Mutating a nanobody against an unannotated Actinomycetes protein

The starting nanobody lays its CDR3 along a loop and a neighboring helix of the target, with CDR2 holding one edge of the site. The target is an unannotated protein from an Actinomycetes bacterium, or possibly one domain of it.

Target sequence: MIDMDAPQVAMQRGKELSEKLRAVNGVVEVRGKGLLLAAELKPELDAKKIASQLLDQGLIVNGVTSHALRLAPPLTVSSAEIDEAISIIKQVVQ

Starting nanobody: DVQLVESGGGLVQAGGSLRVSCAASGRTSSINAMGWFRQAPGKEREFVAAIIWGNGNTYYADSVKGRFTISRDSAKNTVYLQMNSLKPEDTAVYYCAAITPEFGILVRFQSSYDYWGQGTQVTVSS

Co-folded model of the target and the binder:
Amino acid sequence: MIDMDAPQVAMQRGKELSEKLRAVNGVVEVRGKGLLLAAELKPELDAKKIASQLLDQGLIVNGVTSHALRLAPPLTVSSAEIDEAISIIKQVVQ
Amino acid sequence: DVQLVESGGGLVQAGGSLRVSCAASGRTSSINAMGWFRQAPGKEREFVAAIIWGNGNTYYADSVKGRFTISRDSAKNTVYLQMNSLKPEDTAVYYCAAITPEFGILVRFQSSYDYWGQGTQVTVSS
Repeated sequence: MIDMDAPQVAMQRGKELSEKLRAVNGVVEVRGKGLLLAAELKPELDAKKIASQLLDQGLIVNGVTSHALRLAPPLTVSSAEIDEAISIIKQVVQ
Repeated sequence: DVQLVESGGGLVQAGGSLRVSCAASGRTSSINAMGWFRQAPGKEREFVAAIIWGNGNTYYADSVKGRFTISRDSAKNTVYLQMNSLKPEDTAVYYCAAITPEFGILVRFQSSYDYWGQGTQVTVSS
């Protein structure tokens, strides 16, 4: 049994999350490595206000600047969890 | 490190009420949210309720909404789950859990929680 799968799965999930974040209207760029990502928002959006609205929907972000949301989901995050998180982000950001 | 200790479980008749508590100790200033999960025999552990530490917002599983209330005492680093109108299907071990600086995605996912208590048994007789 090969125990190298956890880093590869984390990279795969990070790519999945990054691609889905880039598809959100209002996200202009996604930066980061693996599951440590930052979603840069359109300049007219207030990232702190958006983070507060995400929290109201039960979505916790790692950090926030005036223009970016930082996400650091657990290594065990599933595609279904990513999809639900993206749905909430779309509701708040778009 | 955060340590979580549940208490208050027991046997109660259907239609009755019970309150379970979870006291957090250790590095409690790092707690972002606390929640309750439950596991019935032969079933997977499921989300029950959560509370965001900073703003007090609460979230409930559909199966308990309107019957259960999660609350906190910030001075004591304690969360409570008031369970009313209990049904036999509420029988389970109830686990307290905490999200610390690890940033999960959603409070209803058990994968977001870093620390877990040992659980307290709630049994609802018909």

Numbering is sequential along each chain, without an antibody scheme. In CDR3, I105 and V107 form backbone hydrogen bonds with target I60 and G58, R108 makes a salt bridge with target E84, and F109 lies against target E81 and E84. In CDR2, I52, N57 and Y59 cover target L55 through G58. Nothing here is measured: the structures are predictions, and each effect comes from comparing how the modelled interfaces score.

The first variant, E102V with R108E, is predicted to impair binding. Binder E102 only grazes target A72, whereas R108 pairs with target E84. The variant has no reliable pose, but replacing that salt bridge with two like charges is a plausible cause.

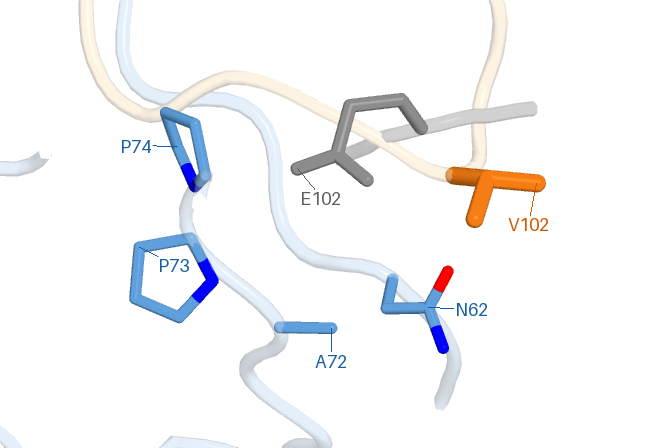
E102V near target N62, A72, P73 and P74, with the old side chain gray, the new one orange and target residues blue. Here and below, any dashes link polar atoms that lie close in one sampled model; the text follows the consensus of the predictions, so the two can differ.

Combining F103D, L106F and R108F lowers predicted affinity. In the parent sequence, L106 rests on target L59 and E84, beside the R108 salt bridge. Phenylalanine cannot supply that charge pair, though without a dependable model the blame cannot be divided.

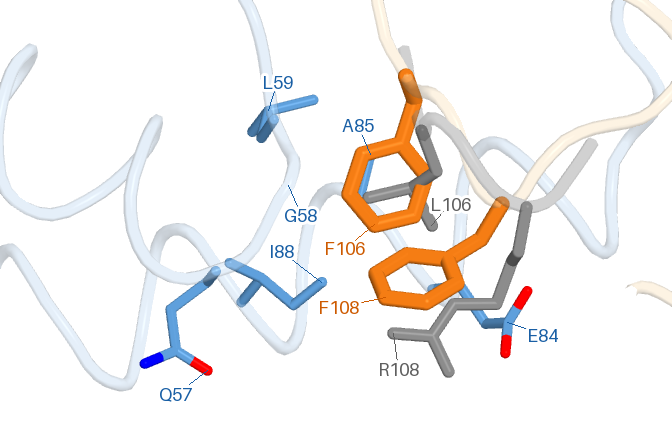
L106F and R108F with target L59, E84 and I88.

F103S alone is predicted to be harmless, scoring about level with the parent sequence, and is not kept. Both side chains merely brush target A72, P73 and P74, so the ring seems to add little. Binder N57 loses its hydrogen bond to target D56, and binder I105 its contact with target A85, at no evident net cost.

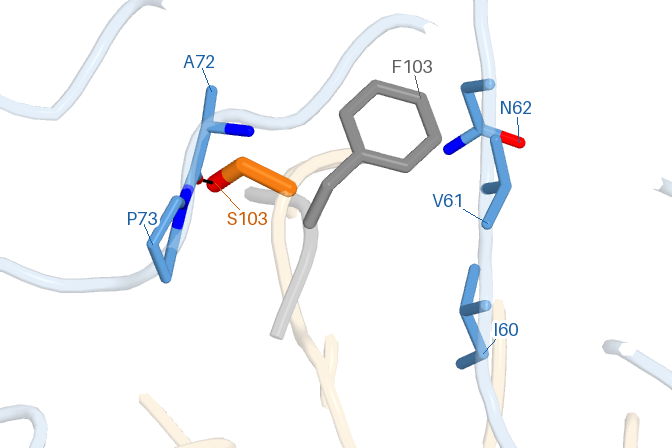
F103S beside target N62, A72 and P73.

The variant N57H, R108I, F109W scores below the parent sequence. It alters the binder's partners for target D56, E84 and E81 at once, and its placement is too uncertain to show which matters.

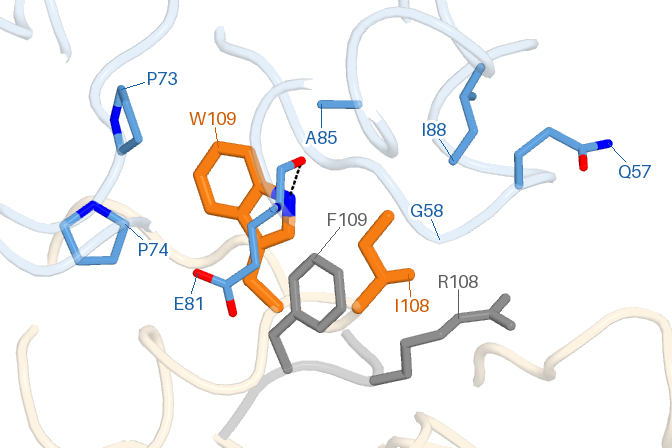
F109W and R108I with target G58, E81 and I88.

E102V with L106Y is expected to be a weaker binder. No trustworthy pose emerges. Tyrosine may fit poorly where leucine meets target L59 and E84, but E102V could also be responsible.

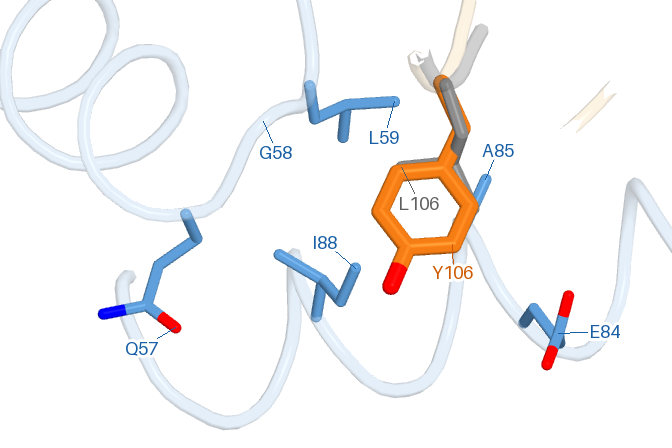
L106Y near target L59, E84, A85 and I88.

Pairing N57I with F109L is predicted to be harmful. An isoleucine side chain cannot hydrogen bond to target D56, and leucine offers target E81 and E84 less surface than phenylalanine. Both are inferences, since the variant does not dock convincingly.

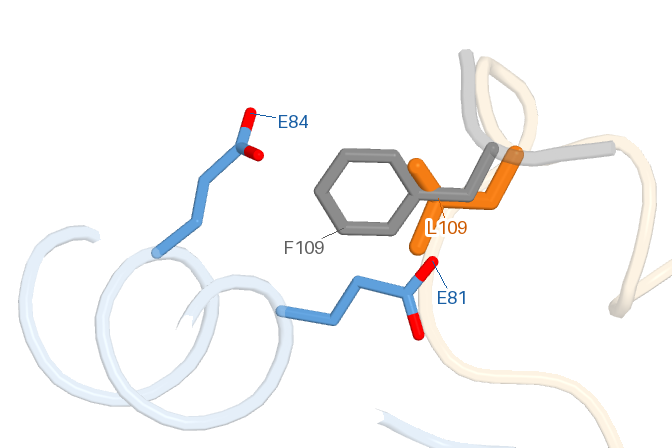
F109L with target E81 and E84.

With Y59K, G104L and V107L, predicted affinity is lower. In the parent sequence, Y59 hydrogen bonds to the target backbone, V107 pairs with target G58, and G104 skims target I60 and A72. A side chain on that glycine might crowd the loop, although there is no firm pose to check.

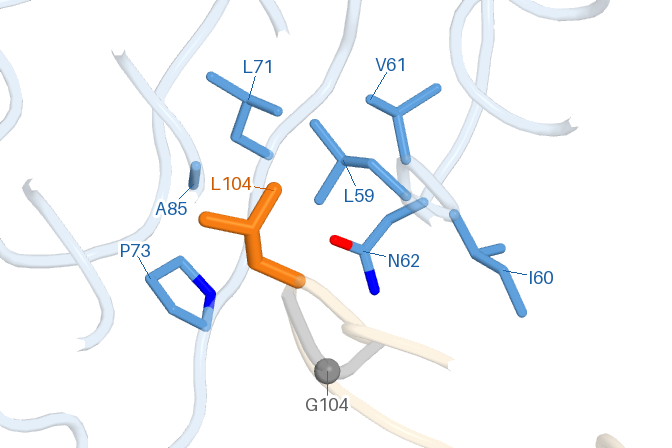
G104L among target I60, V61, N62 and P73.

N57I, E102K and L106D together are predicted to impair binding. The geometry is again unresolved, but aspartate would put a negative charge beside target E84 and hydrophobic L59, a likely mismatch. The starting design remains the parent sequence.

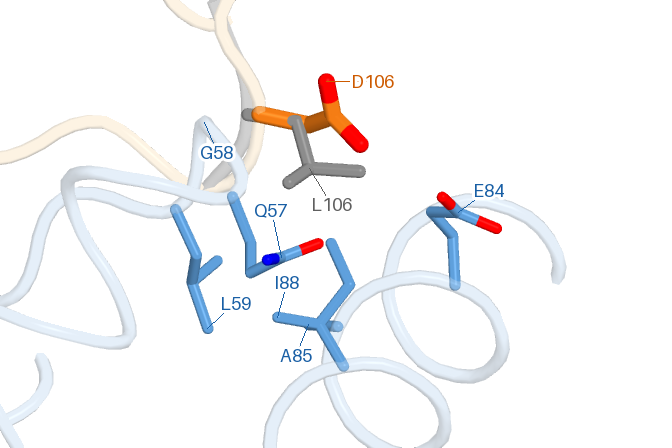
L106D near target L59, E84 and I88.

N32L with I105F is predicted to improve binding. Binder N32, in CDR1, has no steady contact, while leucine there reaches target I60. F105 keeps the backbone bond and the packing on target L59, P73 and A85, and extends to target P74 and V77. Either mutation could help by covering more nonpolar surface, and both are carried forward.

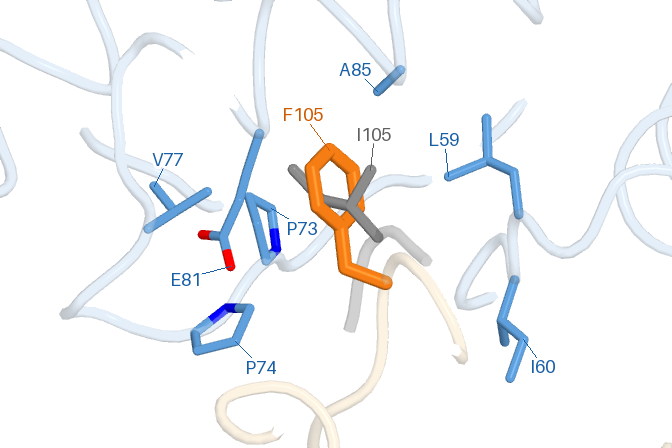
I105F among target L59, P73, P74, V77 and A85.

V107I scores above the new parent sequence and is kept. Isoleucine preserves the backbone bond and packing with target G58 but no longer rests on target I60. The contacts do not explain the gain.

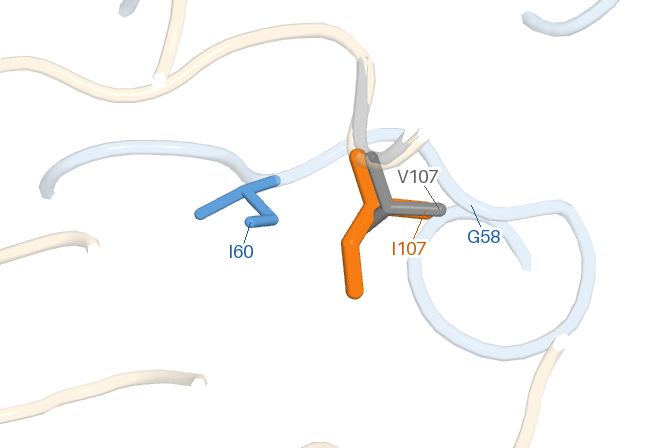
V107I with target G58 and I60.

N57R with F105Q is expected to be a far weaker binder. No credible pose is found. Polar glutamine probably suits the hydrophobic patch of target L59, P73, V77 and A85 badly, and arginine may also disturb the bond to target D56.

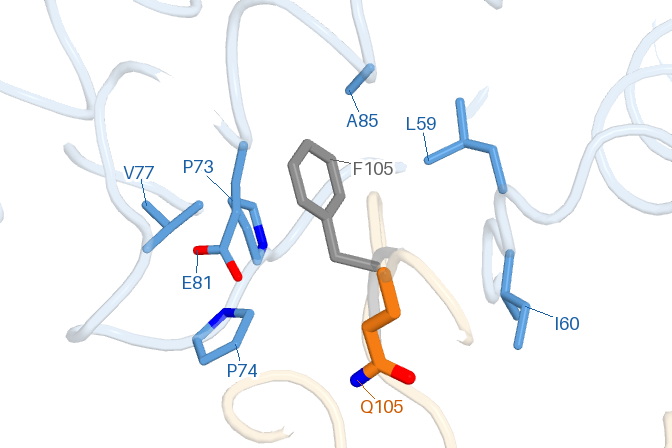
F105Q among target L59, P73, V77 and A85.

R108W with F109N raises predicted affinity, and both join the parent sequence. Tryptophan trades the salt bridge for a hydrogen bond to the same target E84, while lying against target Q57, G58 and I88. N109 adds a hydrogen bond to target E81. A positive charge at binder position 108 is therefore dispensable here, perhaps because the indole offers both a donor and a broad face.

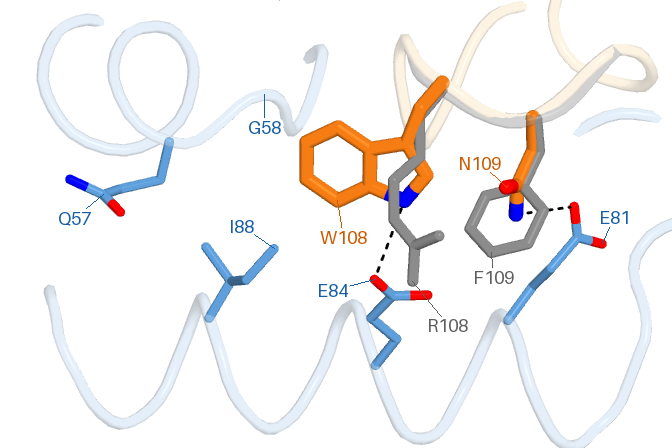
R108W and F109N with target G58, E81, E84 and I88.

The pair L32M and Y59I is predicted to be helpful and is retained. M32 spans target L55 as well as I60, while binder I59 gives up tyrosine's hydrogen bonds and hardly meets the target. Elsewhere, binder G104 gains a backbone bond with target A72, and F105 reaches target I82. These gains may outweigh the lost tyrosine contacts.

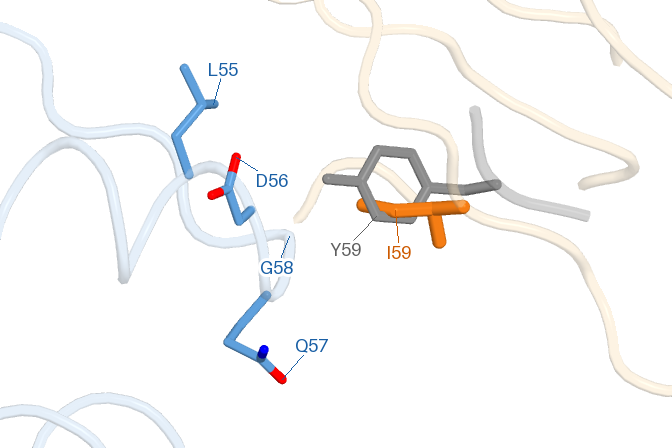
Y59I beside target L55, D56, Q57 and G58.

N57I with F105Y scores below the parent sequence. Binder I57 touches target D56 without a hydrogen bond. Y105 bonds to the backbone of target E81 but loses the phenylalanine's contacts with target L17 and I82, and binder G104 loses its bond to target A72. Either mutation could account for the drop.

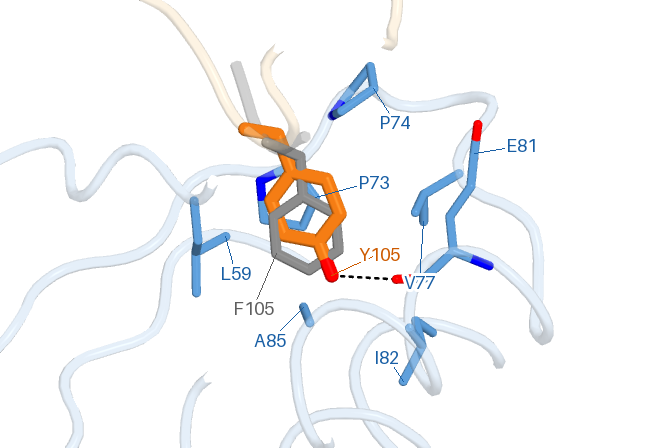
F105Y among target L59, P73, V77, E81 and I82.

E102K, F103T and F105Y together are predicted to improve binding, and all are kept. K102 stays peripheral. Where F103 rests only on target A72, T103 nestles against target V61, N62, R70, L71 and A72, hydrogen bonding to the backbones of N62 and R70 and pairing its own backbone with A72. Y105 withdraws from the helix to lie on target I60, P73 and P74, and binder G104 switches its backbone bond from target A72 to I60. Threonine's small size and hydroxyl plausibly allow this close fit, though no variant isolates it.

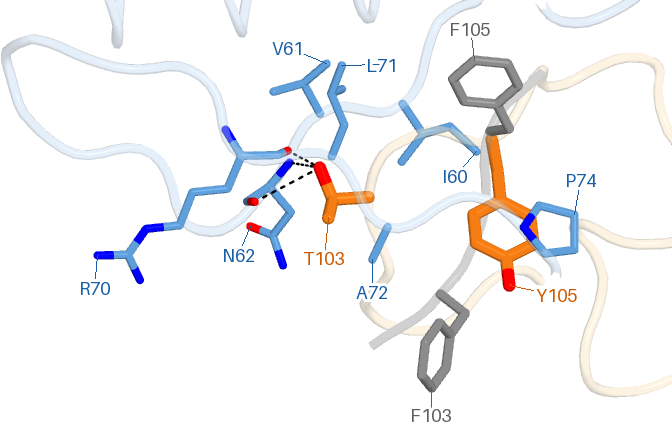
F105Y and F103T with target I60, N62, R70, A72 and P74.

For I52H, N55H and Y105L, predicted affinity is much lower. Binder H52 still contacts target L55, but binder H55 loses the hydrogen bond that asparagine now makes to target D56. L105 shifts from target I60 and P74 toward A85, keeping its backbone bond, and binder T103 loses its bond to target N62. Loosening both CDRs at once may explain the large drop.

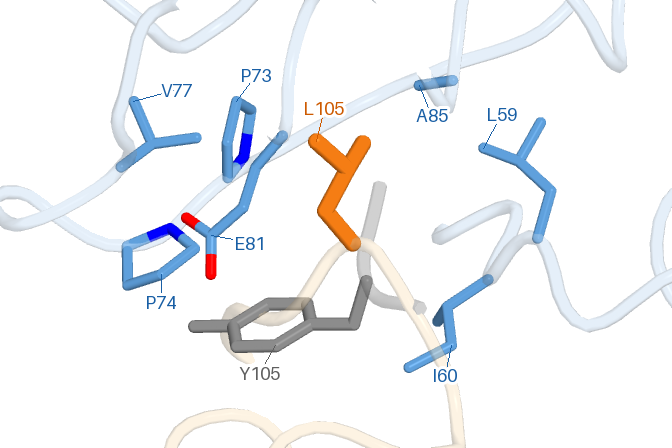
Y105L near target L59, I60, P73, P74 and A85.

N57I with Y105L is predicted to be harmful. Binder position 57 loses its hydrogen bond to target D56, L105 shifts as before, and T103 pulls away from target V61 and N62. Seeing T103 loosen in both leucine variants suggests that the ring at 105 helps position it.

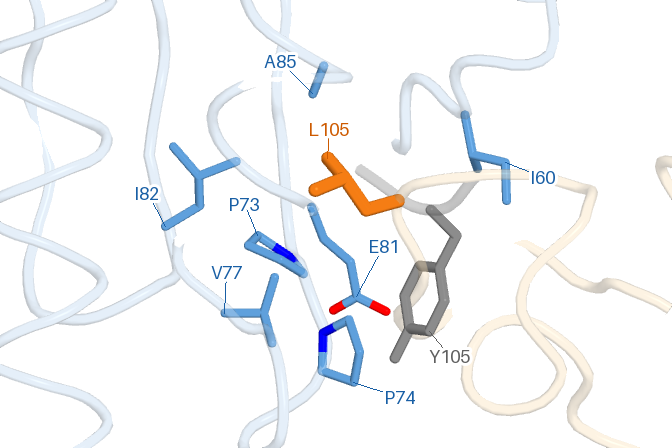
Y105L with target I60, P73, P74, I82 and A85.

The best design overall carries N32M, Y59I, E102K, F103T, I105Y, V107I, R108W and F109N. It scores far above the start, and its interface is predicted with confidence.

Final sequence: DVQLVESGGGLVQAGGSLRVSCAASGRTSSIMAMGWFRQAPGKEREFVAAIIWGNGNTIYADSVKGRFTISRDSAKNTVYLQMNSLKPEDTAVYYCAAITPKTGYLIWNQSSYDYWGQGTQVTVSS

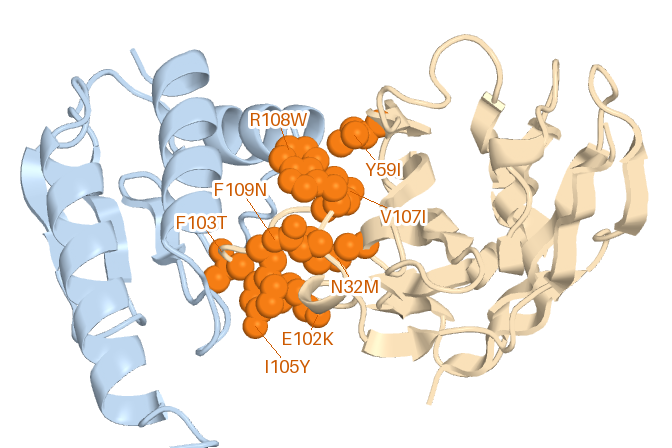
The whole final complex, with the target pale blue, the binder pale orange and side chains that differ from the start as orange spheres.

For this target, the predictions favor a CDR3 whose backbone at positions 103, 104, 105 and 107 pairs with target A72, I60 and G58. Along it they prefer threonine at 103, glycine at 104, an aromatic ring at 105 against target P73, and aliphatic residues at 106 and 107. Tryptophan at 108 and asparagine at 109 offer neutral hydrogen bond donors to target E84 and E81. Hydrophobic binder residues at 32, 52 and 99 cover target I60 and L55, while binder asparagines at 55 and 57 engage target D56.

The predictions disfavor acids facing target E84, glutamine or leucine at binder position 105, aromatics at 106, and replacing either of those CDR2 asparagines. These cautions are tentative, because each comes from variants with several mutations.